# Nanobody substitutions against a RelE/ParE family toxin

The nanobody covered a surface formed by the C-terminal helix, neighbouring strands and a polar loop of its target, a type II toxin-antitoxin system RelE/ParE family toxin from Bacteroidota.

Target sequence: MEKRFEVVFLEQAIDFMSKVDKKAKAKIYYNLDKAKLGLDPKLFKKLTDDIWEFRTKYAGLQYRLFAFWDRTGKTETLVILTHGMVKKTDKVPKAEIEKAKQIRTEYFEQ

Starting nanobody: QLQLQESGPGLVKPSETLSLTCTVSGGSISDGNQFWSWIRQPPGKGLEWIGNIFYDGGTRYNPSLKNRVTISVDTSKNQFSLKLSSVTAADTAVYYCARRSRIKISSISRGQGTLVTVSS

A model of the two together, with the target as the first chain:
Amino acid sequence: MEKRFEVVFLEQAIDFMSKVDKKAKAKIYYNLDKAKLGLDPKLFKKLTDDIWEFRTKYAGLQYRLFAFWDRTGKTETLVILTHGMVKKTDKVPKAEIEKAKQIRTEYFEQ
Amino acid sequence: QLQLQESGPGLVKPSETLSLTCTVSGGSISDGNQFWSWIRQPPGKGLEWIGNIFYDGGTRYNPSLKNRVTISVDTSKNQFSLKLSSVTAADTAVYYCARRSRIKISSISRGQGTLVTVSS
Repeated sequence: MEKRFEVVFLEQAIDFMSKVDKKAKAKIYYNLDKAKLGLDPKLFKKLTDDIWEFRTKYAGLQYRLFAFWDRTGKTETLVILTHGMVKKTDKVPKAEIEKAKQIRTEYFEQ
Repeated sequence: QLQLQESGPGLVKPSETLSLTCTVSGGSISDGNQFWSWIRQPPGKGLEWIGNIFYDGGTRYNPSLKNRVTISVDTSKNQFSLKLSSVTAADTAVYYCARRSRIKISSISRGQGTLVTVSS
């Protein structure tokens, strides 16, 4: 089965993953790999406009990694991970979506 | 140690094409974690981003310039280049090539810059 995209972790996404428990981190990576193959579409969903999220549930916690598509390359389609959070409510806070948008703007403009 | 060196004519006539080359040494242009960028600074003004190129040839340009800009890469020569067509006096600037980290967006390494004057 062929990958639909590759994943690139930006600095704040790397920082988030460094603070995540080892077993939860392993589950997050497992779910990213499944999403790359299109095996479980509920793991990777569009939020608004250009921002998407990867979703992981582990040990009663809900993890979110925010992302956007980068299709500027000629050889591979990339999904760029901006940052992550542990979700505490039914909704992703608007501020987290705006943070991902700002990171996306910086990524493409400079 | 990474070095970026701009080269090309310092004087270009109006309506002609500005052409610059950036030679990269001390690192590989085929680095998938980097964007290769052109930036300029007109006299007395701030820096203006021109565009980025990824090593596979994928580009993204400043919308205000996109109709006149071509950036290209030659991985075999470890070089990337800028062509800006139909220049006017407003295109007089110090032109810089740069390497921007894809991972740490604020991390940028620039060359020394080269002044290009557009004049009759």

At the outset, the binder's CDR2 met the target's Gly73–Thr75 loop, while CDR1 and CDR3 converged on Tyr107 in the target helix. Numbering is sequential along each chain and follows no antibody scheme. All structures and effects were computationally predicted, not measured. Each candidate was compared with the working design, the best variant up to that point, and only improvements were carried forward.

## 1. G57R and K104E

Predicted affinity fell with G57R in CDR2 and K104E in CDR3. Binder Gly57 had grazed target Lys74, and binder Lys104 had rested against target Glu11. The candidate could not be placed reliably, but each substitution may have brought like charges together.

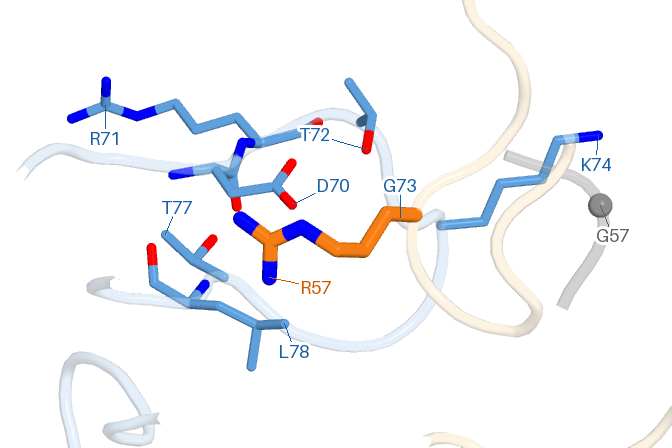
G57R overlaid on the earlier pose near target Asp70–Lys74, with the old residue gray, the new one orange and target residues blue. In every panel, a dashed line is a polar contact in that particular model; the text goes by what most predictions agree on, which may be fewer bonds.

## 2. D56N

D56N in CDR2 was predicted to weaken binding. Binder Asp56 had lain along target Gly73–Thr75, hydrogen-bonding to the Lys74 and Thr75 backbone and the Thr75 side chain. The new pose was uncertain, but asparagine is similar in size, which suggested that the carboxylate itself mattered.

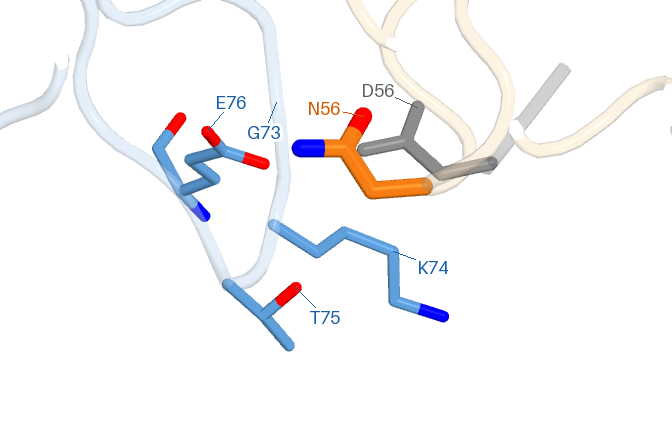
D56N beside target Gly73–Glu76.

## 3. F35M and R60F

Combining F35M in CDR1 with R60F in CDR2 lowered predicted affinity sharply. Binder Phe35 and Arg60 had packed against target Tyr107 and Phe108, respectively. Either losing an aromatic ring or replacing the flexible arginine could have disturbed this packing, though no dependable model showed how.

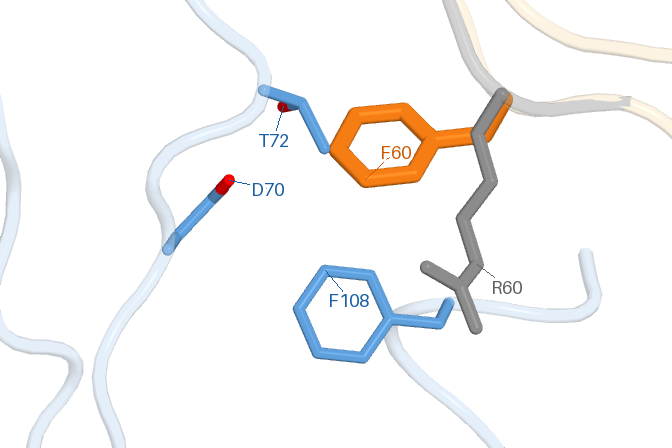
R60F overlaid on the earlier pose near target Asp70, Thr72 and Phe108.

## 4. R100Q

With R100Q in CDR3, predicted affinity fell. Binder Arg100 had hydrogen-bonded to the backbone of target Tyr107 and touched the terminal Gln110. The replacement's contacts were unresolved, but a shorter, neutral side chain probably suited the carbonyls at the helix end less well.

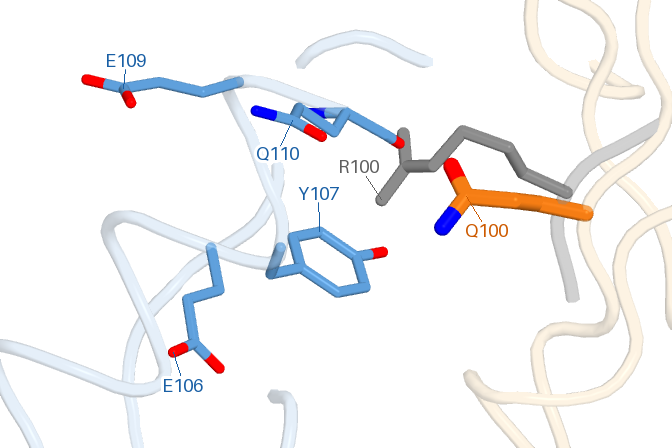
R100Q overlaid on the earlier pose near target Tyr107 and Gln110.

## 5. D56Q

Modelled binding weakened with D56Q. The candidate's placement was unclear, but glutamine removed the charge and added length where binder Asp56 had hydrogen-bonded to target Lys74 and Thr75. Together with D56N, this pointed to a preference for a short, acidic acceptor.

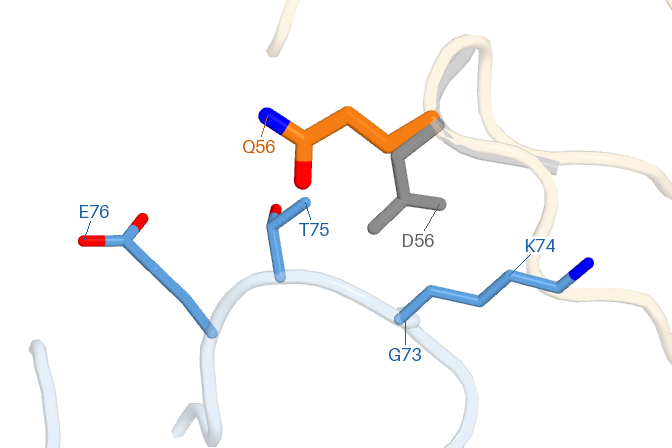
D56Q overlaid on the earlier pose near target Gly73–Glu76.

## 6. G57E and R102M

G57E in CDR2 and R102M in CDR3 were together predicted to weaken binding greatly. Binder Arg102 had formed a salt bridge with target Asp70, a hydrogen bond with Tyr107, and packing contacts with Val8 and Tyr107. No trustworthy pose emerged. Methionine's inability to form the salt bridge was a plausible cause, although G57E may have contributed.

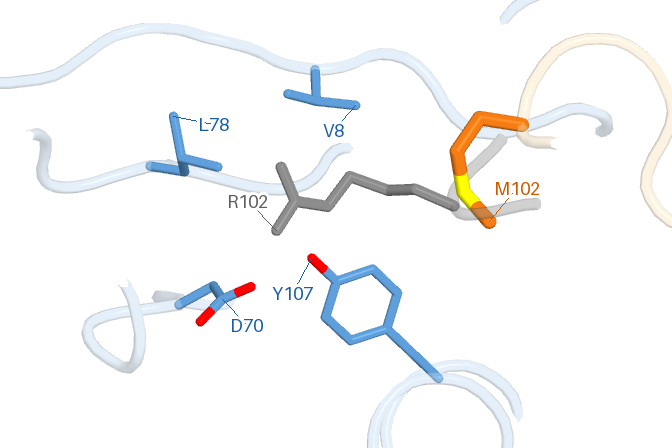
R102M overlaid on the earlier pose near target Val8, Asp70 and Tyr107.

## 7. G58H

G58H in CDR2 reduced predicted affinity. Binder Gly58 had only skimmed target Thr72–Lys74. An imidazole ring may have been too bulky so near that loop, although its position could not be established.

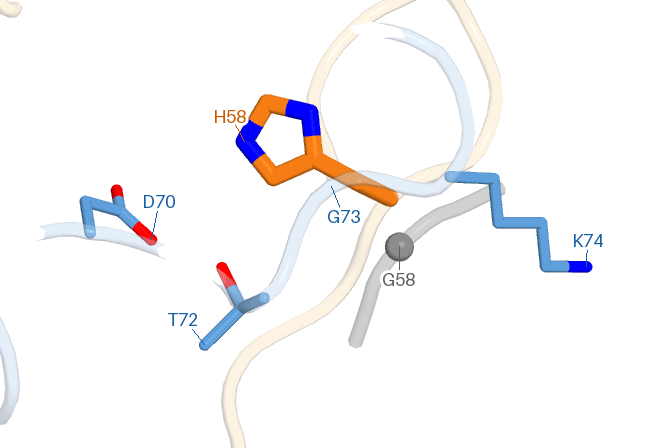
G58H beside target Asp70 and Thr72–Lys74.

## 8. G57H

Predicted affinity dropped with G57H. The faint contact between binder Gly57 and target Lys74 explained little, and the new arrangement was uncertain. Arginine and glutamate had also appeared here in weaker candidates, so CDR2 may have needed glycine's small size or backbone freedom.

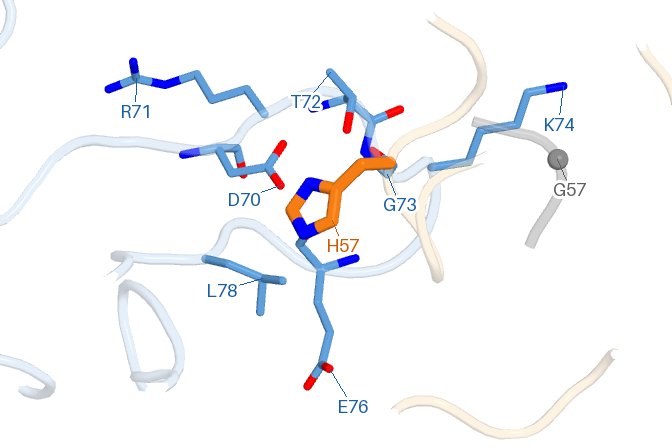
G57H overlaid on the earlier pose near target Asp70–Lys74.

## 9. R100W

R100W caused a large fall in predicted affinity. It put a rigid, neutral ring where binder Arg100 had reached the backbone of target Tyr107. The complex was not modelled reliably, but the steeper loss than with R100Q suggested a cost from bulk as well as lost charge.

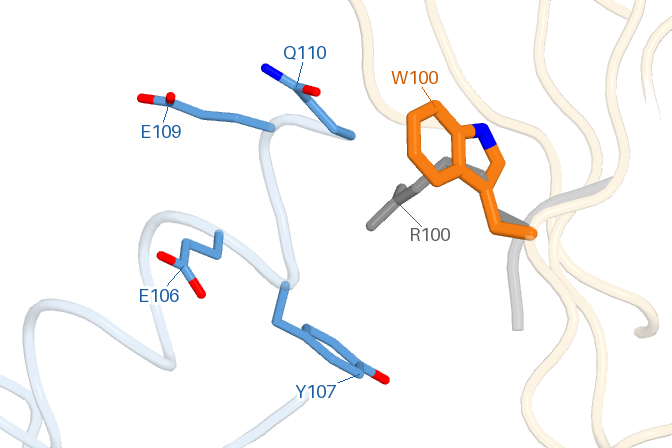
R100W overlaid on the earlier pose near target Tyr107 and Gln110.

## 10. F54L

F54L in CDR2 was predicted to strengthen binding greatly, and the candidate became the working design. Binder Phe54 had scarcely reached target Gly73, whereas Leu54 packed against Thr72. Binder Phe35 also gained contact with target Thr72, while binder Trp49 packed against target Phe108 and binder Asn52 hydrogen-bonded to its backbone. The smaller side chain probably let the nanobody settle against both loop and helix.

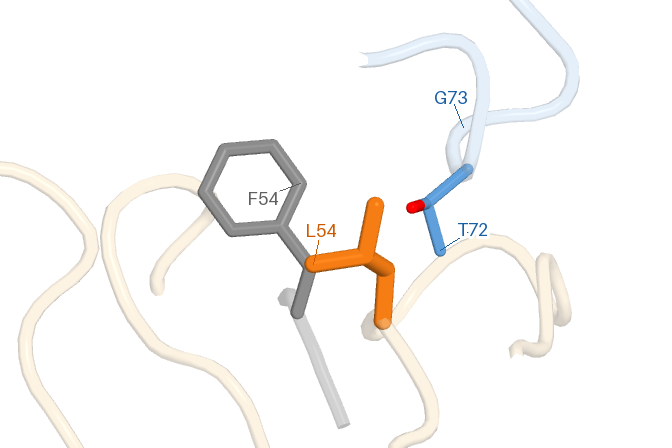
F54L beside target Thr72 and Gly73.

## 11. L54F and I108F

Predicted affinity fell steeply when L54F was paired with I108F in CDR3. Binder Leu54 had rested on target Thr72, and binder Ile108 had brushed target Gln110. The new contacts were uncertain. Undoing F54L could account for the loss, leaving the effect of I108F unknown.

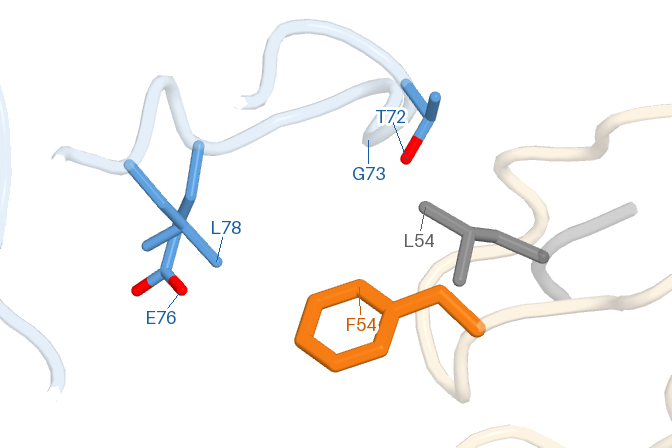
L54F beside target Thr72, Gly73, Glu76 and Leu78.

## 12. G58S and I103V

G58S in CDR2 with I103V in CDR3 weakened modelled binding substantially. Binder Gly58 had lightly touched target Thr72 and Lys74, as binder Ile103 had target Val8 and Leu10. These marginal contacts did not explain so large a loss, and the candidate gave no reliable pose.

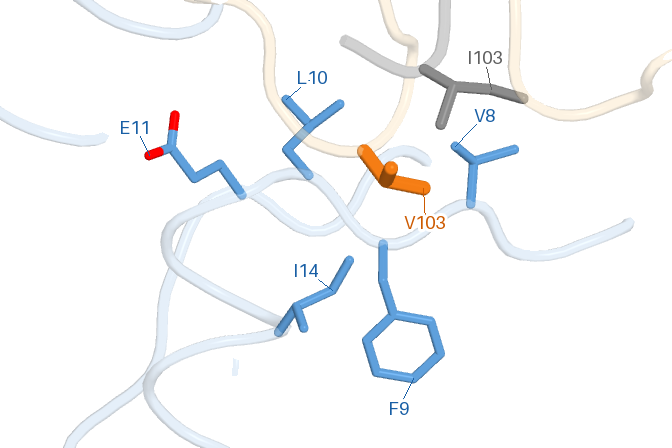
Binder I103V beside target Val8–Glu11.

## 13. D56N and G58N

The CDR2 pair D56N and G58N sharply reduced predicted affinity. Binder Asp56 had hydrogen-bonded to target Lys74 and Thr75, with binder Gly58 close to the same loop. The geometry was unresolved, but the result agreed with the losses from single substitutions at both positions.

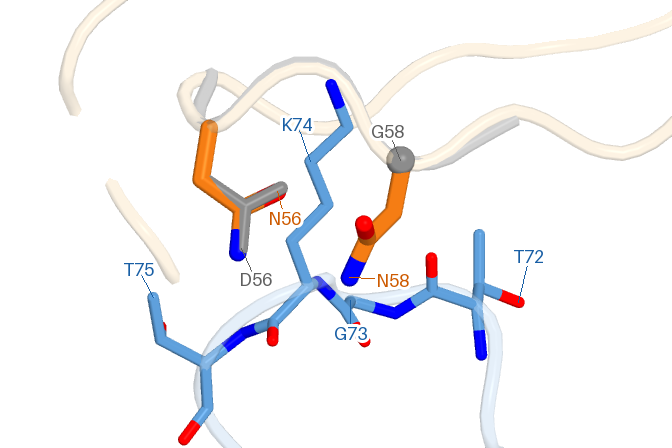
D56N and G58N overlaid on the earlier pose near target Thr72–Thr75.

## 14. T59S and I105Q

Predicted affinity rose with T59S in CDR2 and I105Q in CDR3, and both entered the working design. Binder Ser59, like threonine, only grazed target Thr72. Binder Ile105 had packed against target Leu10 and Tyr107; glutamine instead lay against Glu106 and Tyr107 and hydrogen-bonded to the backbone of target Ile103 and Tyr107.

Those bonds may have helped, though neither substitution was tested alone. Elsewhere, binder Asp56, Arg60 and Arg102 gained packing, while Phe35 and Trp49 lost some.

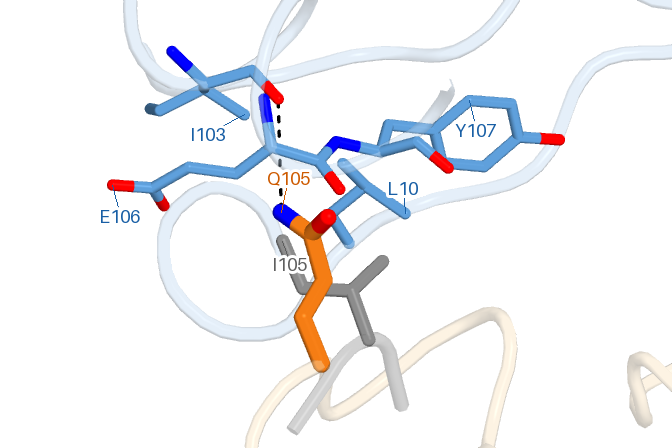
I105Q beside target Leu10, Ile103, Glu106 and Tyr107.

## 15. R100K and Q105I

R100K and Q105I in CDR3 were jointly predicted to strengthen binding and were carried forward. Binder Lys100 still touched target Gln110, but exchanged arginine's hydrogen bond to the Tyr107 backbone for bonds to the Phe108 and Gln110 backbone. Binder Ile105 gave up glutamine's hydrogen bonds and regained target Leu10.

Binder Phe35 added packing with target Thr72 and Phe108, and binder Trp49 hydrogen-bonded to the latter's backbone, although binder Asp56 lost its hold on target Thr75. Lysine may have fitted the helix end better while preserving the charge, but its contribution was not isolated.

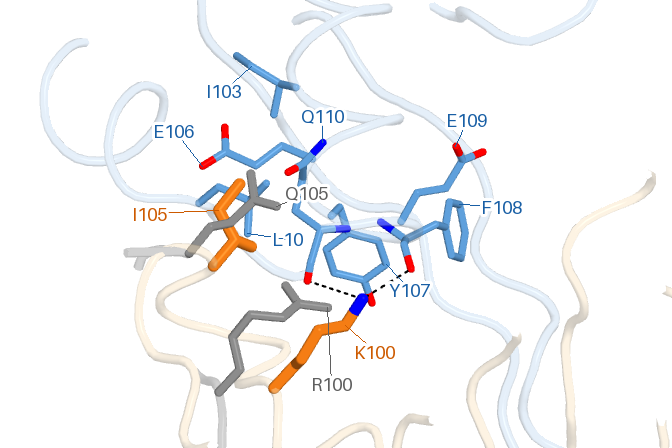
Q105I and R100K beside target Leu10 and Glu106–Gln110.

## 16. I105L

With I105L, predicted affinity fell markedly. Binder Leu105 retained target Glu106 and Tyr107 but lost Leu10. The contacts just gained by binder Phe35 and Trp49 disappeared, while binder Asp56 recovered target Thr75. Since Gln105 had also lacked the Leu10 contact in an improved candidate, leucine may have suffered from offering neither isoleucine's fit nor glutamine's hydrogen bonds.

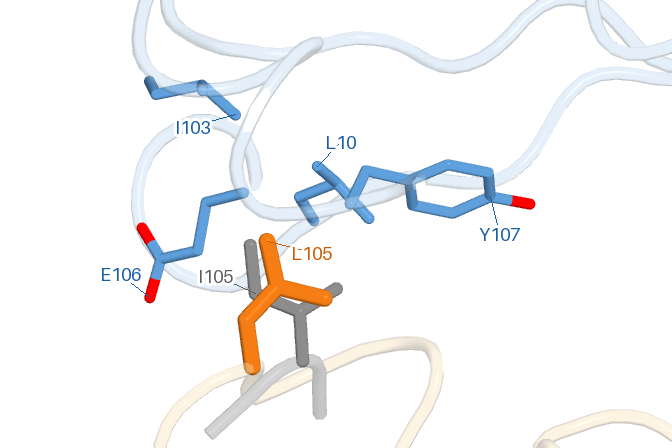
I105L beside target Leu10, Ile103, Glu106 and Tyr107.

## 17. R60L and R102W

R60L in CDR2 and R102W in CDR3 were predicted to weaken binding severely. Binder Arg60 had packed against target Phe108, near the like-charged target Arg104. No pose could be trusted, but any relief of that repulsion may have been outweighed by losing binder Arg102's salt bridge to target Asp70.

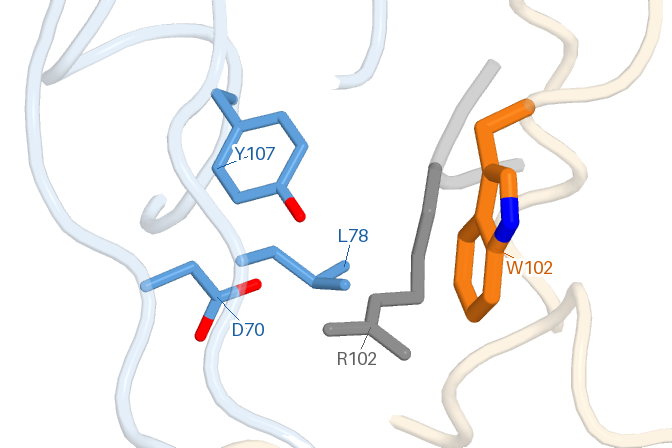
R102W overlaid on the earlier pose near target Asp70, Leu78 and Tyr107.

## The resulting design and the target's preferences

Candidate 15 was the best overall. It differed from the start by F54L, T59S and R100K, and had much higher predicted affinity and a confidently modelled interface.

Final nanobody: QLQLQESGPGLVKPSETLSLTCTVSGGSISDGNQFWSWIRQPPGKGLEWIGNILYDGGSRYNPSLKNRVTISVDTSKNQFSLKLSSVTAADTAVYYCARKSRIKISSISRGQGTLVTVSS

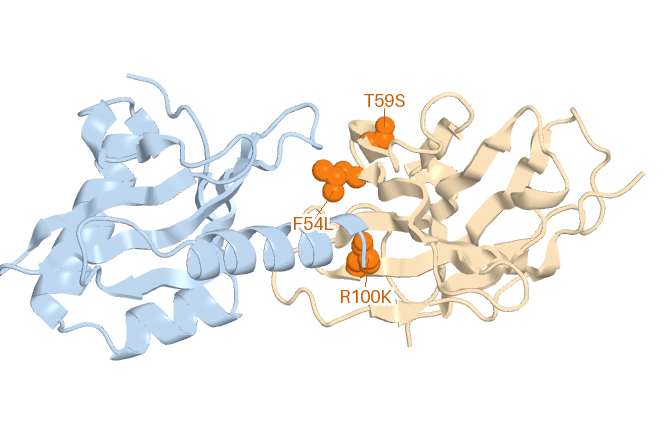
The final complex, with the target pale blue, the binder pale orange and side chains that differ from the start as orange spheres.

Along the target helix, the predictions favored a binder with aromatic Phe35 and Trp49 against target Phe108, supported by binder Asn52 and Arg60. Binder position 100 suited a flexible, positive side chain at the helix end, and binder Arg102 supplied the partner for target Asp70. At binder position 105, isoleucine spanned target Leu10 and the helix, and hydrogen-bonding glutamine was also accommodated.

Against the target loop, the predictions favored a compact CDR2, with leucine at 54, aspartate at 56 and glycines at 57 and 58. They argued against phenylalanine at binder position 54, amides at 56, added bulk at either glycine, neutral residues at 100 and leucine at 105. Replacing binder Phe35, Arg60 or Arg102 also appeared costly, although that evidence came only from paired substitutions.